# Substitutions in a nanobody designed against an MGMT family protein

The target is an MGMT family protein from Bacteroidota: MKELNERYRNFFQDVYEVVRQIPPGRVSTYGAIAHYLGSKQGARTVGWAMQAAHALRGDDYVPCHRVINRLGVLTGKQFFGSPTAMQEALEAEGVPVVEDKVPDFPQRFWDPSTELQP

The starting nanobody, numbered sequentially along its chain, is: EVQLVESGGGLVQPGGSLRLSCAASGFTFEFYWMSWVRQAPGKGLEWIGRISLSGTIKYNPSLESLVTISRDNSKNTLYLQMNSLRAEDTATYYCARKVSFTRSGLYLGPMDVWGQGTTVTVSS

Predicted complex (target, then binder):
Amino acid sequence: MKELNERYRNFFQDVYEVVRQIPPGRVSTYGAIAHYLGSKQGARTVGWAMQAAHALRGDDYVPCHRVINRLGVLTGKQFFGSPTAMQEALEAEGVPVVEDKVPDFPQRFWDPSTELQP
Amino acid sequence: EVQLVESGGGLVQPGGSLRLSCAASGFTFEFYWMSWVRQAPGKGLEWIGRISLSGTIKYNPSLESLVTISRDNSKNTLYLQMNSLRAEDTATYYCARKVSFTRSGLYLGPMDVWGQGTTVTVSS
């Protein structure tokens, strides 16, 4: 169990490093992050990393509000401090949110596979 | 001091195999993403692939069937296995450490420490 715990921890760190690179005003998806990393376990394990990232503070901060699902929906909002906290964080960066969706998602999409060196 | 030292290069016949090593020192190897890059004589740099902390790998699609990247954190060593080598694989092969994506805005400059390279010559 110790080796499995370390594997998840290292994968979470990989995810955190990618998410920290998403610029303010842009959003990425669980699947795009998993694809960039080469993860065969896909978007679900990125989602688990985002849940764990909410405990990180200061220099370890991860902008979890910039990660949404492939349809542009704020499916992670329940892990923020209030029902509107994720939307408020995105709106503070100029990203509109209507009914838990980013309506201009295609224009906001930040794909790490094209934005970062591989 | 931070160092990367490649080894394992040499002369090989077409169709042969080689395993290159990259020995890291002076930093906490297991906390960094690592990459392999090559440069054929008179050509630009060609990215081969990189490996994350968790061992997830991304390859250059044109090379993916020919190479395998691995790392051994207990030995501070990065590896490149190459098979079915061709004359066009003649190059100097470099390992490189990727910059942490955090701090100071170096979010798009991915490699800050490079080895001196090891030369592979594929010739009949």

All structures and binding effects here are computed rather than measured, and they may be mistaken.

1. G109Y, in the nanobody's CDR3, is predicted to improve binding greatly. Neither the glycine nor the tyrosine holds a steady contact with the target, but the nanobody shifts its pose. Its F101 now rests against target Y36, and its T102 meets target Q117 through packing and a hydrogen bond between backbones. The benefit seems indirect, perhaps because replacing a flexible glycine changes the shapes the loop prefers. This mutant becomes the parent sequence.

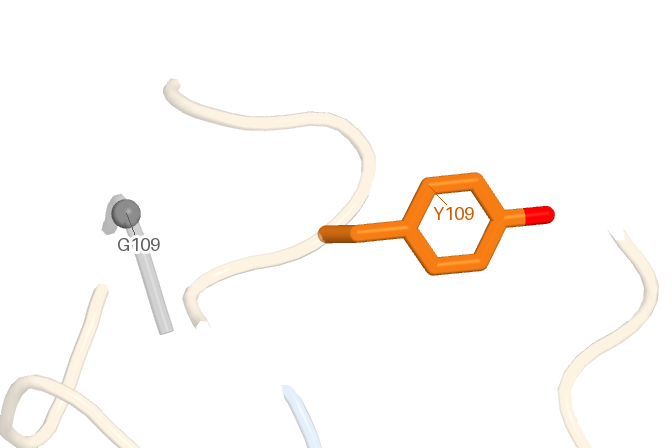
G109Y is shown with the old binder laid onto the new pose, the old residue gray and the new one orange, and no target residue (blue in other close-ups) near enough to draw. Throughout, dashed lines are the polar contacts of just the one model drawn; a bond that most other predictions lack is treated as absent in the text.

2. Next door, P110G brings a large predicted gain. The proline packed against target Q117, which the glycine only grazes. Elsewhere in CDR3, F101 gives up target V18 and Y36 and takes over from T102 as the backbone partner of Q117, while R103 gains hydrogen bonds to the backbone of target T114 and L116. Removing the rigid proline ring may let the loop lie along the target's C-terminal tail. P110G joins the parent sequence.

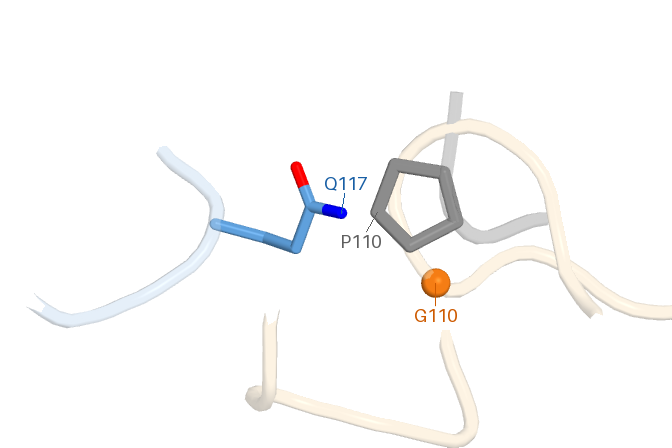
P110G is shown beside target Q117.

3. F101M is predicted to be tolerated, with little change in binding. The phenylalanine lies against target E17, Q21 and L116. Methionine keeps E17 and L116, trades Q21 for V18, and preserves the backbone hydrogen bond to Q117. A flexible hydrophobic chain can apparently stand in for the ring. With nothing gained, the parent sequence keeps F101.

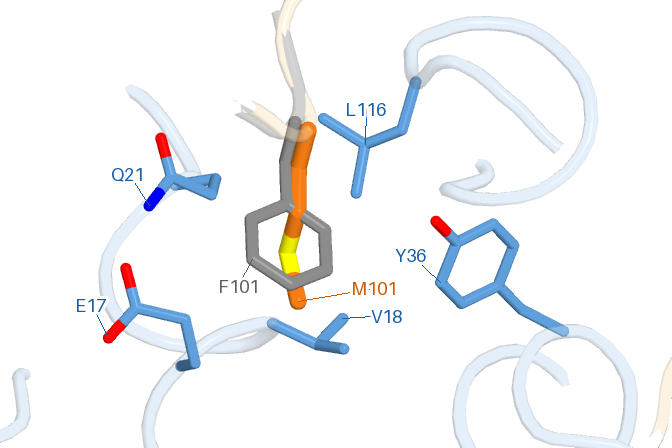
F101M is shown among target E17, V18, Q21, Y36 and L116.

4. At the same position, F101P is expected to hurt badly. The pose shifts, and proline touches target R20 and Q21, leaving E17 and L116. The backbone bond to Q117 disappears, as do the hydrogen bonds from nanobody R103 to target T114 and L116. Proline has no amide hydrogen and restricts the backbone, so it probably disrupts a pairing that both phenylalanine and methionine allow. The substitution is dropped.

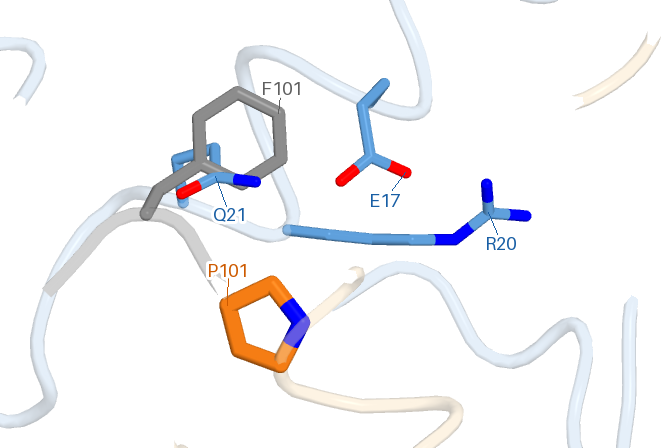
F101P is shown with target E17, R20 and Q21, the old binder laid onto the new pose.

5. W33F, in CDR1, is predicted to be very damaging. The tryptophan sits against target D14, Y36 and L37 and donates a hydrogen bond to D14. Phenylalanine still touches D14 and L37, but it has no ring NH to donate and no longer reaches Y36. Nearby, nanobody R50 loses its bond to the target L37 backbone, and L53 loses its packing on target N10 and D14. The site seems to need tryptophan's size, its donor or both, so W33 stays.

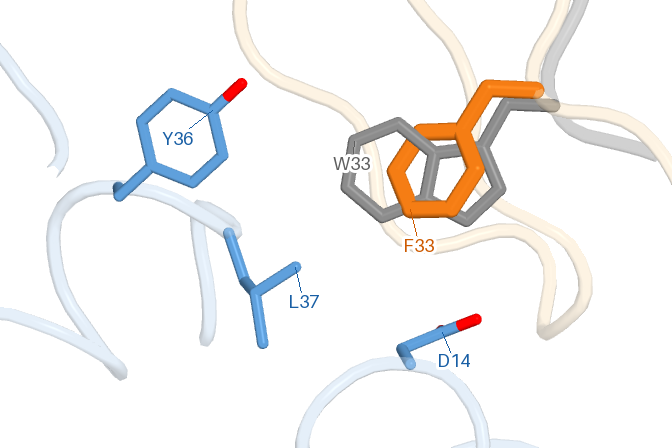
W33F is shown with target D14, Y36 and L37.

6. Together, L53I in CDR2 and R103L in CDR3 are predicted to impair binding. L53 packed against target N10 and D14 and bonded to both through its backbone, whereas isoleucine retains only the N10 packing. Leucine at 103 still lies against target E115, L116 and Q117, but its side chain cannot replace arginine's hydrogen bonds to the T114 and L116 backbone. Either loss could be responsible, and neither substitution is kept.

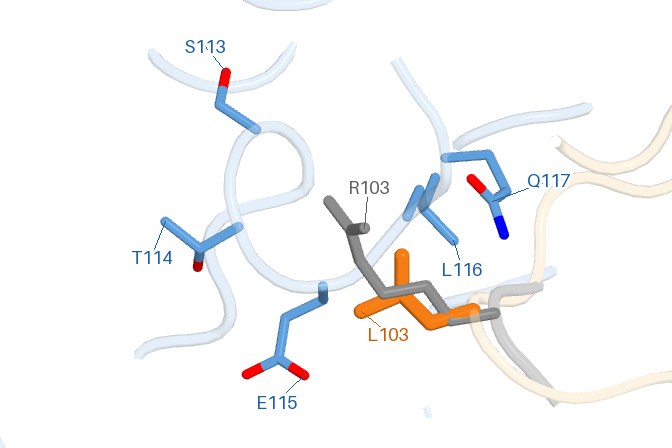
R103L is shown beside target S113 through Q117.

7. Y107A, in CDR3, leaves predicted binding about where it was. The tyrosine only brushes target Q117, and the alanine has no lasting contact. That so large a ring can go without cost suggests it contributes little to the interface. The parent sequence is unchanged.

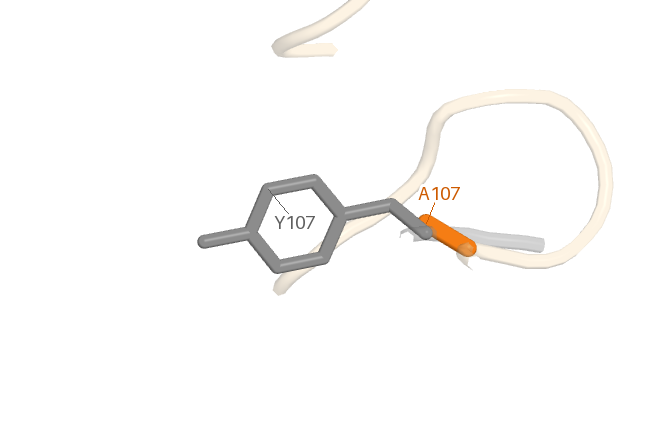
Y107A is shown with no target residue near enough to draw.

8. In CDR2, T56Q is expected to be neutral. Threonine touches target F11 and G38 and hydrogen bonds to the backbone of L37. The longer glutamine touches F11, L37 and S39 and bonds to the backbone of S39 instead. One polar contact with the target's main chain appears to be about as good as the other. The parent sequence retains T56.

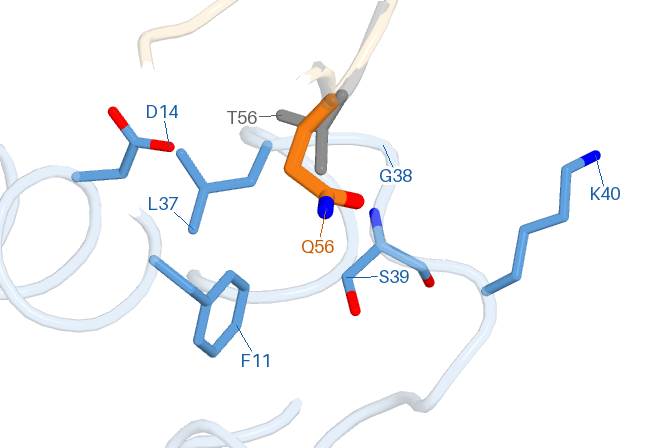
T56Q is shown with target F11, D14 and L37 through K40.

9. The CDR3 pair S100V and F101M is predicted to be advantageous. Serine had no stable contact, but valine nestles against target E17, V18, Q21 and L116, much of the surface that F101 used to cover. M101 packs against target Q117 and keeps the backbone bond to it, while nanobody R103 adds a bond to the backbone of target S113. Since F101M alone was neutral in mutant 3, the gain points to valine, at least alongside methionine. Its small, nonpolar side chain plausibly suits V18, L116 and the carbon stems of E17 and Q21. Both substitutions enter the parent sequence.

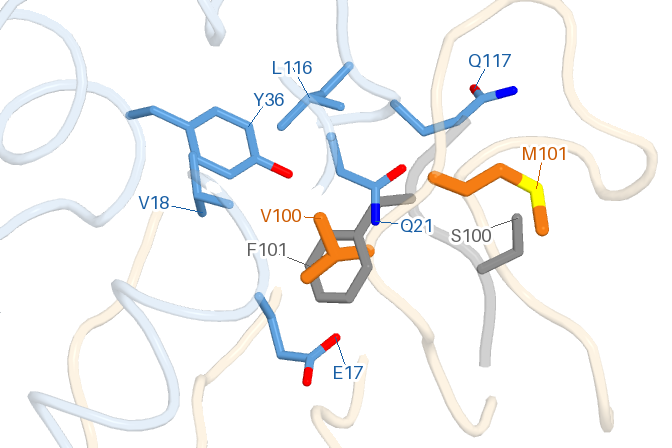
S100V and F101M are shown with target E17, V18, Q21, Y36, L116 and Q117.

10. R103K is predicted to be tolerated, without improving binding. Arginine's side chain bonds to the backbone of target S113, T114 and L116, while lysine's reaches only T114. The residue's own backbone still bonds to target E115 and Q117. A long, positive donor may be enough here, since the end of a helix exposes carbonyl oxygens that suit either residue. Arginine remains in the parent sequence.

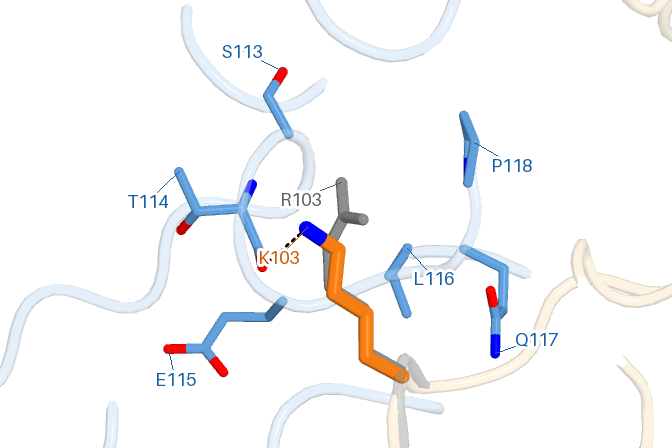
R103K is shown along target S113 through P118.

11. Combining S54V in CDR2 with R103F gives a large predicted loss. Valine keeps serine's packing against target N10 and F11 but loses both the side-chain and backbone hydrogen bonds to D14. Phenylalanine lies against target E115, L116 and Q117 with none of arginine's hydrogen bonds. Nonpolar groups thus replace polar ones at two separate sites, and the cost cannot be divided between them. The mutant is set aside.

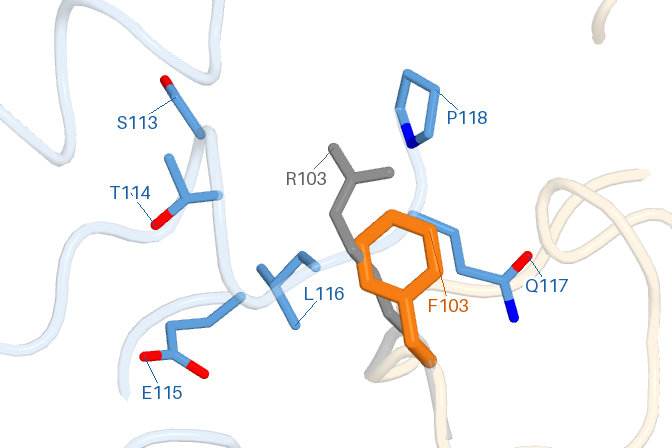
R103F is shown along target S113 through P118.

12. G105D with Y109F, both in CDR3, is expected neither to help nor to hurt. G105 only skims target Q117, and the aspartate finds no steady partner. In the current parent sequence, Y109 rests on target P118 and bonds to Q117 through its backbone. Phenylalanine does both, which suggests that the tyrosine hydroxyl is dispensable. Neither substitution is carried forward.

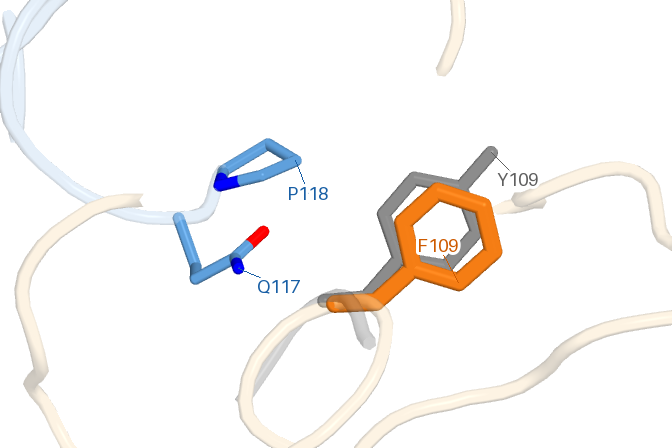
Y109F is shown with target Q117 and P118.

13. S54T is predicted to impair binding severely. Threonine still touches target N10 and F11 and keeps a side-chain hydrogen bond to D14, but the backbone bond to D14 is gone. Nanobody K58 also loses its packing against target Y36 and G38, and R103 loses its backbone bond to target Q117. The added methyl group may crowd a closely fitted turn, as valine's branch may have done in mutant 11, though the contacts only partly explain so large an effect. Serine stays.

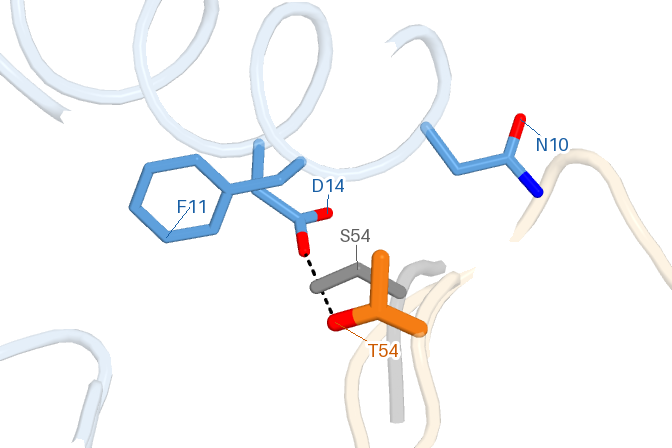
S54T is shown with target N10, F11 and D14.

14. A large loss is predicted for W33R together with Y107Q. In the parent sequence, W33 packs against target D14, Y36 and L37 and bonds to D14, while the Y107 backbone bonds to target Q117. The mutant cannot be placed reliably on the target, so its new contacts are unknown. Mutants 5 and 7 make the missing tryptophan the likelier cause, but this pair does not isolate it. Both substitutions are discarded.

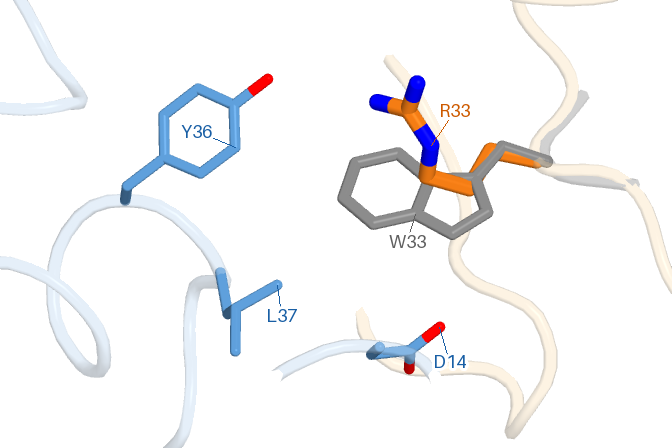
W33R is shown with target D14, Y36 and L37, the mutant laid onto the earlier design's pose.

15. V100G is expected to hurt binding. Valine's packing against target E17, V18, Q21 and L116 vanishes, and glycine makes only a glancing contact with Q117. Nanobody M101 moves its packing from target Q117 to E17, apparently without making up the difference, and nanobody E30 comes near the like charge of target E6. The result supports the idea that a nonpolar side chain at 100 is useful, and valine is retained.

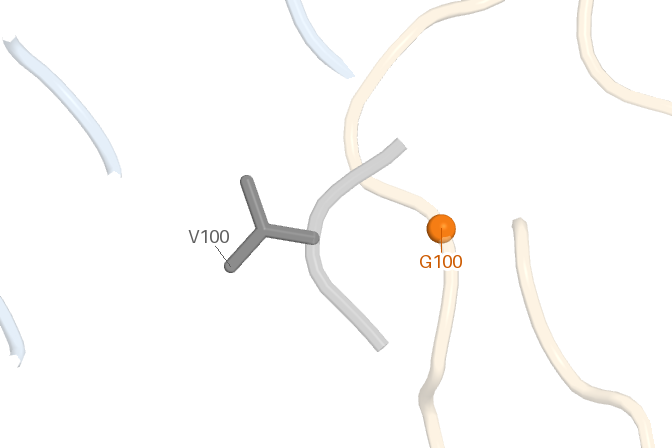
V100G is shown with the old binder laid onto the new pose and no target residue near enough to draw.

The best design overall is mutant 9, which carries S100V, F101M, G109Y and P110G. It is predicted to bind far better than the starting nanobody, and its interface is modelled with confidence.

Its sequence is: EVQLVESGGGLVQPGGSLRLSCAASGFTFEFYWMSWVRQAPGKGLEWIGRISLSGTIKYNPSLESLVTISRDNSKNTLYLQMNSLRAEDTATYYCARKVVMTRSGLYLYGMDVWGQGTTVTVSS

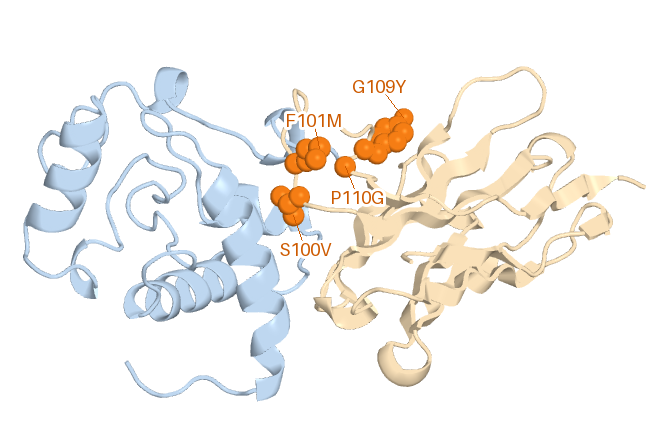
The final complex is shown with the target pale blue, the nanobody pale orange and the side chains that differ from the start as orange spheres.

The predictions favor a binder that holds this target in three places. The first is target D14, which takes hydrogen bonds from nanobody W33, S52 and S54 and from the CDR2 backbone. Tryptophan at 33 and serine at 54 are preferred even over their close relatives. Beside them, nanobody R50, T56 and K58 bond to the backbone of target H35 through L37, and glutamine is also accepted at 56.

The second is the patch formed by target E17, V18, Q21 and L116, where the predictions favor nonpolar cover, best supplied in this series by valine at 100 with methionine at 101. The third is the target's C-terminal stretch, S113 through P118, which CDR3 holds largely through hydrogen bonds involving backbone atoms. Here the favored nanobody has arginine or lysine at 103, an aromatic ring at 109 and glycine at 110, while positions 105 and 107 appear more permissive.

The changes to avoid, by these predictions, are proline at 101 or 110, glycine at 100, a smaller ring at 33 and a branched residue at 54. Nonpolar residues at 103 also look unpromising, although they appear only alongside other substitutions.